The surface to be recognised here is a mixed one: strongly basic side chains lie beside small greasy patches, with an occasional acid and several polar amides between them. A binder has to answer positive charge with negative charge, cover the hydrophobic spots, and avoid placing its own positive charges where they are repelled.

The target is an HTH LysR-type domain-containing protein from Pseudomonadota, and the family's helix-turn-helix domains typically bind DNA.

Target sequence: MMAGRFPPLSTLRAFEAAARHLSFTQAAAELFMTQAAINHQIKTLEEWLGLKLFRQMNRRQLLTDKGQAYMAPIQDAL

The binder is an antibody Fv, with a heavy and a light variable domain. Residues are numbered sequentially along each chain.

Starting design, heavy then light: VH: EVQLVESGGGLVQPGGSLRLSCAASGYTISHYWINWVRQAPGKGLEWVGDIQPYEGITNYNQNFKDRFTISRDKSKNTAYLQMNSLRAEDTAVYYCARLKIDDDGLIALAYWGQGTLVTVSS VL: DIQMTQSPSSLSASVGDRVTITCRASESVSEDDEDYLNWFQQKPGKAPKLLIYSASSLQSGVPSRFSGSGSGTDFTLTISSLQPEDFATYYCHQVYNIIQAFGQGTKVEIK

Modelled complex:
């Protein structure tokens, strides 16, 4: 169902884990998913919000300030 | 209104220890990169180290790694710089600064406190 | 670790002059057409203020007489027409490496 009223719960869980670790690999391990699946979930959430939540630099994942702002509401919803 | 306020500076004898505080208001300090930067009188800026959001992994300028420790306390919304085995050359103004990361290319220390002076002298 | 070297260490100039400050990194601070090099202004007794990010992007509220250029290892800050309020020390700063670094600074004095 593509009603678009709320982002899928799985995208929120992927974001919360990836933001805590600043690592898609570690989020994948925590959630028993592949790194590719985590990346897909994050991109789906970013498209839903119309915002970038992560930036990659020098092999690191950095959480944007907008990503930081969404962390608390997302953690509360979970 | 985002604000960072350093405190805990003062006079200390060589070999002594001092803990600096960086109190945040307007945001949760553990959700951001918090940096320590120092400046000796009449000298340039020197990056000391930082602490990563959430998991709190720390990174240090090699010159300080054995003597300085960065930490934070979520309940007090405060970051700390613990300085041990202090020397005269550690005399400086110590700033805390927050890294800003946005989606238009900005990655920079955009938010600074006003600094706290540490004087290491007999 | 990446060393940052600025030139000159100090300069004197008159109001209205064009001022150029260079910054050289010991290794590239650029990746995928992005430059992880910032410029700061610091006046005596004050905390540093961000002027330029990403080598050439002007921070909000910074006058357009300030500009930045360069990529890789070589960067330049230019003040096109020096004003009395531009008397300050200027620092380049790299955020590419997890171990960050500032240049040693360039003091600009008004004649």
């Amino acid at each position: 169902m593509m009603a678009g009223r709320f982002p899928p719960l799985s995208t929120l869980r992927a974001f919360e884990a990836a933001a805590r670790h600043l690592s898609f690999t570690q989020a994948a391990a925590e959630l028993f998913m592949t790194q590719a699946a985590i990346n897909h979930q994050i991109k789906t959430l970013e498209e839903w919000l119309g915002l970038k939540l992560f930036r990659q630099m020098n092999r690191r994942q950095l959480l944007t300030d907008k990503g930081q702002a969404y962390m608390a509401p997302i953690q509360d919803a979970l | 209104e985002v604000q960072l306020v350093e405190s805990g500076g003062g006079l200390v004898q060589p070999g002594g220890s001092l803990r600096l505080s960086c109190a945040a208001s307007g945001y949760t300090i553990s959700h951001y990169w918090i940096n320590w930067v120092r400046q000796a009188p009449g000298k340039g800026l020197e990056w000391v180290g930082d602490i990563q959001p959430y998991e709190g992994i720390t990174n240090y300028n090699q010159n300080f790694k054995d003597r300085f420790t960065i930490s934070r306390d979520k309940s007090k919304n405060t970051a700390y710089l613990q300085m041990n085995s202090l020397r005269a050359e550690d005399t400086a103004v110590y700033y805390c600064a927050r890294l800003k990361i946005d989606d238009d290319g900005l990655i920079a220390l955009a938010y600074w406190g006003q600094g706290t002076l540490v004087t290491v002298s007999s | 670790d990446i060393q940052m070297t600025q030139s000159p260490s100090s300069l004197s100039a008159s109001v209205g002059d064009r001022v150029t400050i260079t910054c050289r990194a010991s290794e590239s601070v650029s990746e995928d057409d992005e430059d992880y090099l910032n410029w700061f202004q610091q006046k005596p007794g004050k905390a540093p203020k961000l002027l330029i990010y990403s080598a050439s992007s002007l921070q909000s509220g910074v006058p357009s007489r300030f500009s930045g250029s360069g990529s890789g290892t070589d960067f330049t800050l230019t003040i096109s027409s020096l004003q009395p309020e531009d008397f300050a020390t200027y620092y380049c700063h790299q955020v590419y490496n997890i171990i960050q670094a500032f240049g040693q600074g360039t003091k600009v004095e008004i004649k």

Everything reported below, structures and outcomes alike, is computed, not measured.

On the target, R20, H21, D65, K66, Q68, M71 and Q75 lie in helices, R55, M57, R60, L62 and L63 in strands, and L22, K52, N58 and T64 in loops. In the starting model, the heavy chain covers the helices and much of the strand region, while the light chain sits over M57, N58 and R60. Each variant below is compared with the template, the best design so far.

## Variant 1: heavy Y54F + heavy I101T + light Y96I

This triple change is predicted to be strongly damaging, so the template stays as it is. Heavy Y54, in CDR-H2, packs on R20, L63 and M71 and hydrogen-bonds to Q68; F54 keeps the packing, adds A19 and loses the hydrogen bond. In CDR-H3, T101 still touches T64 but gives up L62, while its side chain gains hydrogen bonds to the backbone of L63 and D65. Light Y96, in CDR-L3, leaves M57 and N58, and I96 packs on R59 instead. The loss of that aromatic cover may be part of the cost, but the three changes cannot be separated.

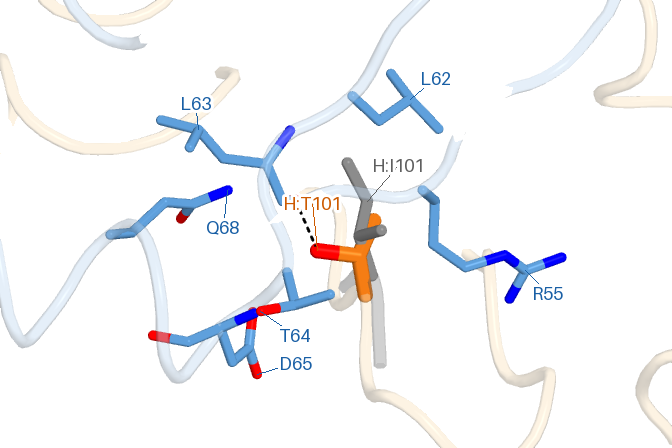
Heavy I101T near target residues L62, L63, T64 and D65, with the old side chain in gray, the new one in orange and the target's residues in blue. In every panel, a dashed line is a polar contact in that particular model; a bond that most other predictions lack is treated as absent in the text.

## Variant 2: light Y96Q

On its own, this change is expected to hurt, and the template is kept. Y96 packs on M57 and N58, and its backbone hydrogen-bonds to N58 and R60. Q96 retains only the backbone bond to N58. Heavy H31 and Y32 pick up new hydrogen bonds to Q68, yet these do not make up the difference. A likely reason is that a polar glutamine covers the methionine less well than an aromatic ring does.

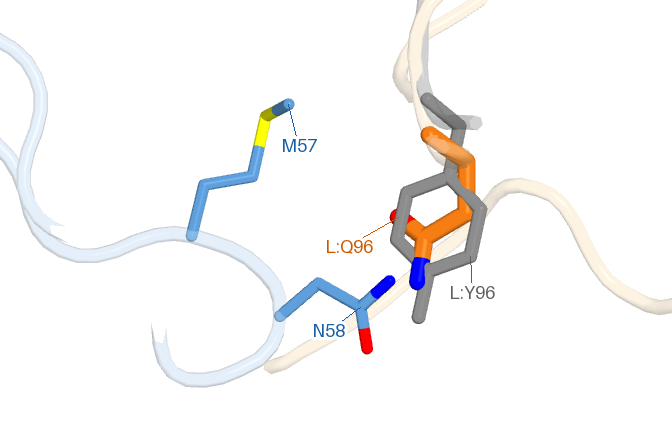
Light Y96Q beside target residues M57 and N58.

## Variant 3: heavy Y54R + heavy D103T + light N97Y

Together these changes are predicted to be strongly damaging; the template does not move. Before the change, Y54 covers R20, L63 and M71, heavy D103 in CDR-H3 packs on K52, and light N97 in CDR-L3 makes only marginal contact with N58 and R60. The new complex is not modelled with enough confidence to read its contacts, so they cannot explain the result. Charge offers one suspicion: R54 would bring a positive group towards R20.

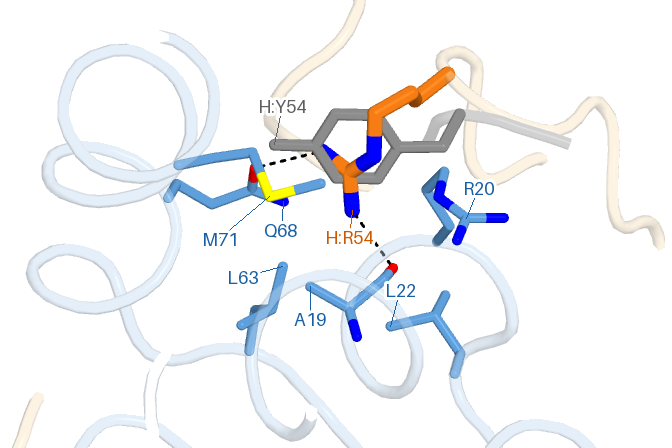
Heavy Y54R near target residues R20, L63, Q68 and M71.

## Variant 4: heavy Y32F + heavy Y54W + light I98F

The prediction is again strongly damaging, and none of the three changes is adopted. In CDR-H1, F32 keeps the contact of Y32 with Q68 and adds D65. W54 stays on R20 and M71 but loses L63 and the hydrogen bond to Q68. In CDR-L3, F98 packs on R60 just as I98 does. The bulk of tryptophan may suit position 54 poorly, though the contacts account for only part of so large a drop.

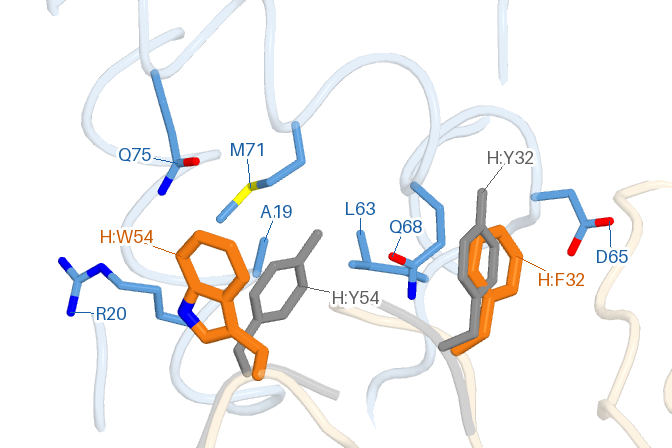
Heavy Y54W and heavy Y32F near target residues R20, L63, D65, Q68 and M71.

## Variant 5: heavy H31F + heavy I34M + heavy Q52Y

This combination is predicted to be advantageous, and all three changes enter the template. In CDR-H1, H31 offers only a backbone hydrogen bond to Q68, whereas F31 packs on Q68 and M71. In CDR-H2, Y52 keeps the contact of Q52 with L22 and adds a side-chain hydrogen bond to the backbone of A19. Position 34 has no steady contact before or after. Elsewhere, heavy K100 gains a salt bridge with D65, while P53 leaves L22 and Y54 leaves M71. The two new aromatic side chains probably cover the greasy patches better, but the gain belongs to the set.

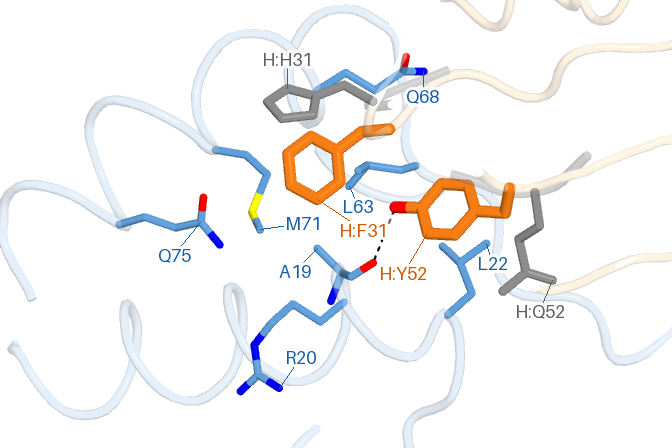
Heavy Q52Y and heavy H31F near target residues A19, L22, Q68 and M71.

## Variant 6: heavy Y32M + heavy Y52K + light N97S

Made on the new template, this set is expected to hurt badly and is dropped. M32 packs on L63 as well as Q68. K52 still reaches L22 but loses the hydrogen bond to the backbone of A19, and S97 is as marginal as N97. Around them, K100 loses its salt bridge with D65, E55 its packing on R20, and light E31 its bond to N58; new contacts from heavy I101 to R55 and Y111 to D65 do not compensate. Lysine at 52 may be a poor choice because it adds positive charge to an already basic surface.

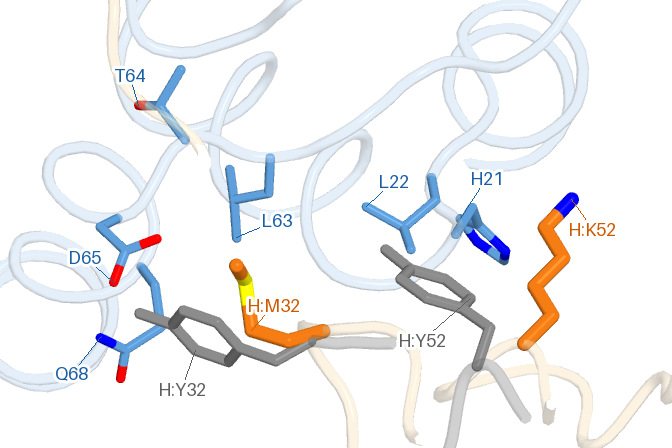
Heavy Y52K and heavy Y32M near target residues L22, L63 and Q68, with the old binder laid onto the new pose.

## Variant 7: heavy F31R + heavy Y54G

The pair is predicted to be strongly damaging, leaving the template unchanged. R31 exchanges the packing of F31 on M71 for L63, keeps Q68 and adds a backbone hydrogen bond to it. In the current template, Y54 packs on R20 and hydrogen-bonds to Q75; G54 has no steady contact at all. E55 also loses H21. A charged arginine is probably a weaker partner for M71 than phenylalanine, although the share of each change is unknown.

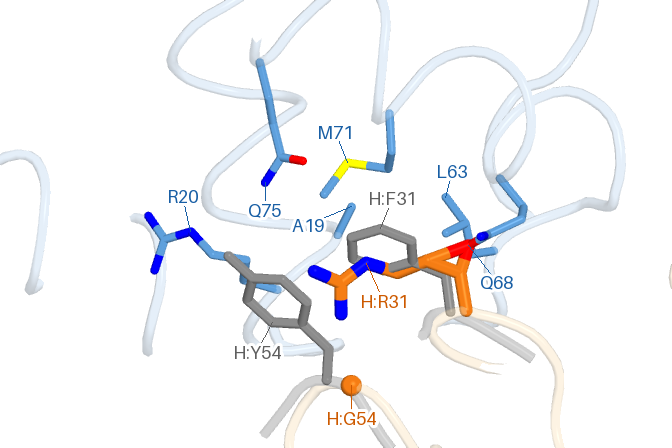
Heavy F31R and heavy Y54G near target residues R20, L63, Q68, M71 and Q75.

## Variant 8: heavy G105T

This single change is predicted to be advantageous, and T105 joins the template. G105, in CDR-H3, only grazes R55 in the current template; T105 makes a backbone hydrogen bond to it. Its neighbours follow: D102 forms a salt bridge with R55, and the backbone of D104 hydrogen-bonds to the same arginine. F31 also gains a backbone hydrogen bond to Q68. The likeliest benefit is the better-matched charge between D102 and R55, since the threonine side chain itself makes no listed contact.

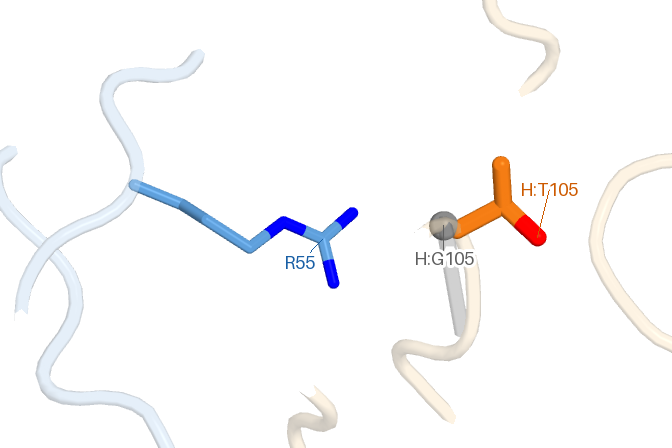
Heavy G105T beside target residue R55.

## Variant 9: heavy R98K + heavy D104A + light V95I

Taken together, these changes are predicted to be tolerated, with no clear gain or loss, so the template stays. K98, in CDR-H3, gives up a contact with D65 that was already marginal. A104 loses the backbone hydrogen bond to R55, I95 in CDR-L3 loses the one to R60, and heavy I107 no longer packs on R55. The contacts alone would suggest some harm, and they do not explain why none is predicted.

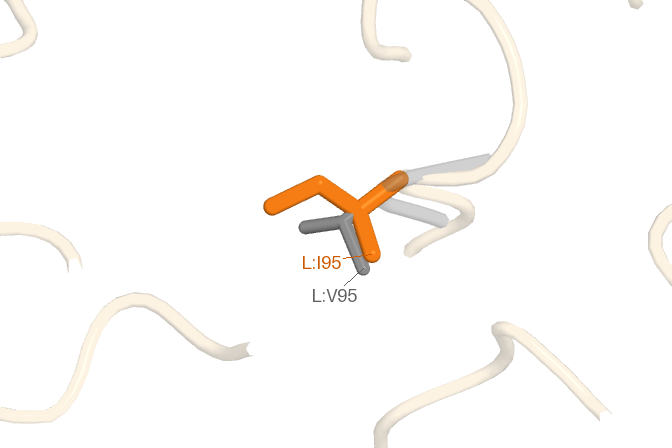
Light V95I, with no target residue close enough to be drawn.

## Variant 10: heavy Y54A + heavy D103E

The pair is expected to help, and both changes are carried forward. A54 barely meets R20, so the tyrosine's packing there and its hydrogen bond to Q75 are gone. At 103, aspartate only brushes K52 and T64, whereas glutamate packs on K52 and K66 and its side chain hydrogen-bonds to the backbone of K52. E55 now forms a salt bridge with R20, F31 reaches Q75, and I107 reaches L62. The longer acid probably meets the two lysines better, but no variant separates it from Y54A.

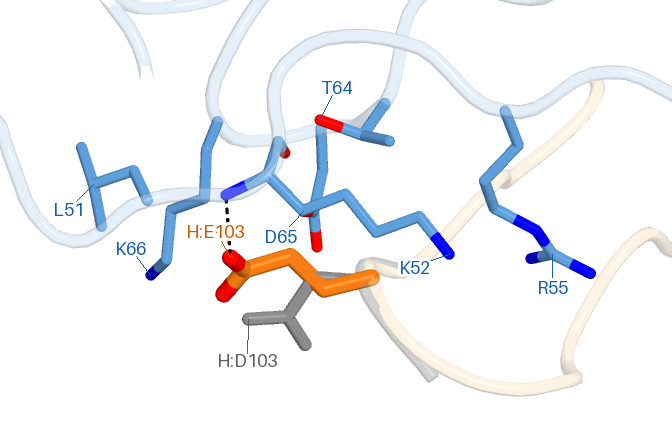
Heavy D103E near target residues K52, T64 and K66.

## Variant 11: heavy W33D + heavy Y52K + heavy I101V

This set is predicted to be strongly damaging and is not kept. W33, in CDR-H1, packs on L22; D33 has no steady contact. K52 loses both L22 and the backbone of A19, and ends near the like-charged R60. V101 preserves every contact of I101, so nothing visible counts against it. Y32 gains side-chain hydrogen bonds to the backbone of T64 and D65, while F31 loses its links to Q75 and, through its backbone, to Q68. Replacing two aromatic residues with charged ones probably leaves L22 exposed.

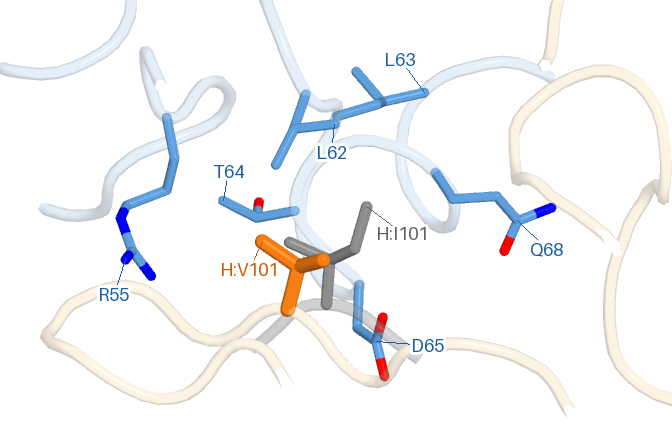
Heavy I101V near target residues R55, L62, T64 and D65.

## Variant 12: heavy F31T + heavy K100L

Both changes together are predicted to be damaging, and the template holds. T31 keeps Q68 and M71, adds L63 and a side-chain hydrogen bond to the backbone of Q68, but loses Q75. L100, in CDR-H3, has no steady contact where K100 had a salt bridge with D65. T105 also loses R55, and I107 loses M57 and L62. An uncharged leucine cannot answer the acid at D65, which may account for some of the harm.

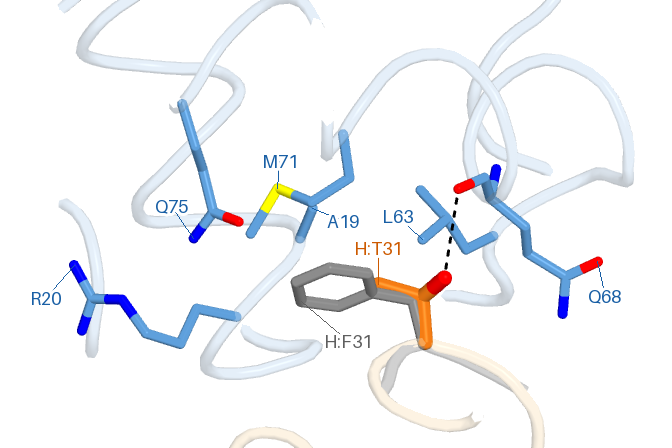
Heavy F31T near target residues L63, Q68, M71 and Q75.

## Variant 13: heavy E55S + heavy I101F

Here the prediction is strongly damaging, and neither change is taken up. E55, in CDR-H2, packs on R20 and H21 and forms a salt bridge with R20; S55 scarcely touches R20. F101 keeps the contacts of I101 and adds L63, so its own contacts show no loss. Nearby, E103 comes away from K52 and T105 from R55. Losing the negative charge opposite R20 is a plausible cause, though F101 may have disturbed the loop.

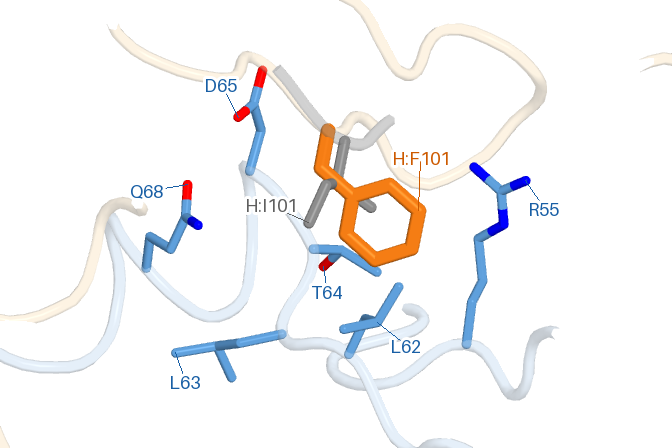
Heavy I101F near target residues R55, L62, L63, T64 and D65.

## Variant 14: heavy F31L + light I98Y

This pair is predicted to be tolerated, about level with the template, which is retained. L31 packs on L63, Q68 and M71 and keeps the backbone hydrogen bond to Q68, losing only Q75. Y98 packs on R60 as I98 does. Leucine is also hydrophobic, which may be why it can stand in for phenylalanine against M71.

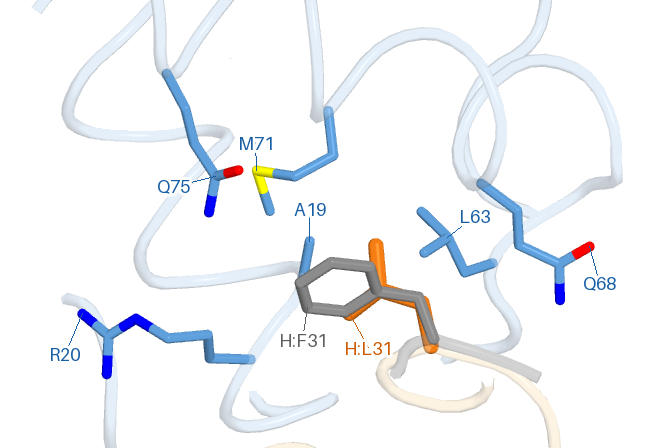
Heavy F31L near target residues L63, Q68, M71 and Q75.

## Variant 15: heavy E103D + light N97R

The two changes are expected to hurt, and the template stays. D103 falls back to slight contact with K52, R55, T64 and D65, losing the packing on K66 and the hydrogen bond to the backbone of K52. R97 remains as marginal as N97 near N58 and R60. The shorter acid probably reaches the lysines less well, but the added positive charge at 97 could also contribute.

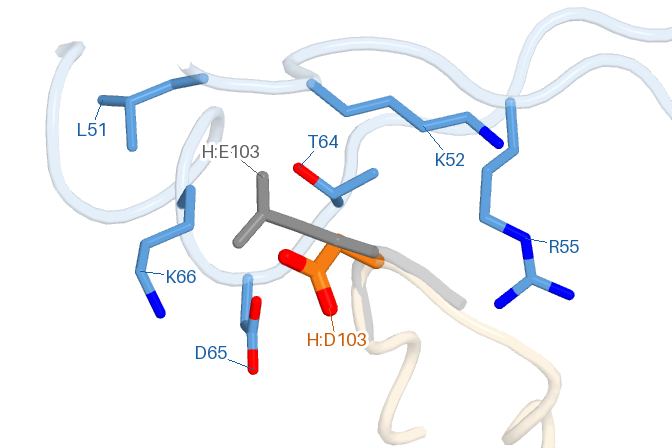
Heavy E103D near target residues K52, R55, T64, D65 and K66.

## Variant 16: heavy F31G + heavy D102S + heavy E103Y

All three together are predicted to be strongly damaging, and none is kept. G31 retains only the backbone hydrogen bond to Q68. S102 keeps its backbone bond to R55 but loses the salt bridge. Y103 packs on T64 and abandons K52 and K66. K100 also loses D65, and new contacts from S30 to Q75 and from Y52 and A54 to R20 do not offset this. Removing two acids from a basic region is a probable contributor.

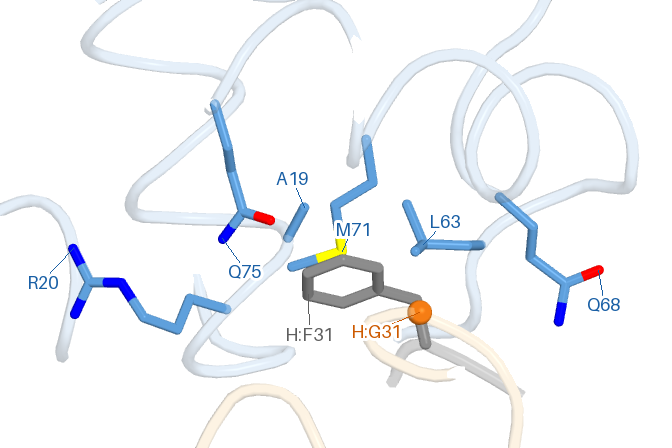
Heavy F31G near target residues Q68, M71 and Q75.

## The best design

The template from variant 10 is the overall best, and is predicted to be far better than the start. It carries heavy H31F + I34M + Q52Y + Y54A + D103E + G105T, with the light chain unchanged.

Final design, heavy then light: VH: EVQLVESGGGLVQPGGSLRLSCAASGYTISFYWMNWVRQAPGKGLEWVGDIYPAEGITNYNQNFKDRFTISRDKSKNTAYLQMNSLRAEDTAVYYCARLKIDEDTLIALAYWGQGTLVTVSS VL: DIQMTQSPSSLSASVGDRVTITCRASESVSEDDEDYLNWFQQKPGKAPKLLIYSASSLQSGVPSRFSGSGSGTDFTLTISSLQPEDFATYYCHQVYNIIQAFGQGTKVEIK

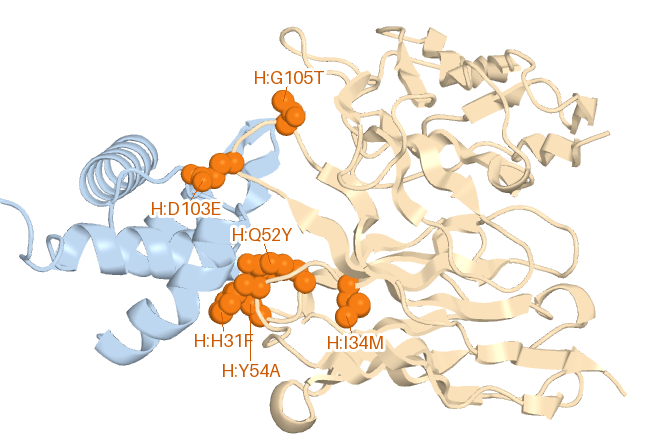
The whole final complex, with the target in pale blue, the binder in pale orange and the side chains that differ from the start as orange spheres.

## What this target wants from a binder

The predictions favor acids opposite the basic residues: heavy E55 for R20, D102 for R55, and E103 for K52 and K66. At 103, glutamate looks better than aspartate, though each comparison includes another change. Heavy K100 suits the acidic D65.

They also favor hydrophobic cover. Heavy 31 wants phenylalanine, with leucine apparently acceptable; arginine, threonine and glycine appear only in losing combinations. Heavy W33 and Y52 cover L22, and lysine at 52 is best avoided, having failed in two sets. Light Y96 should stay aromatic over M57 and N58: glutamine hurts there even on its own.

Threonine at heavy 105 has the clearest support, since it was tried alone. At heavy 54, alanine belongs to a winning pair, while phenylalanine, arginine, tryptophan and glycine all sit in losing sets; a large side chain does not seem necessary. Heavy I101 is best left alone, although its replacements were never tested singly.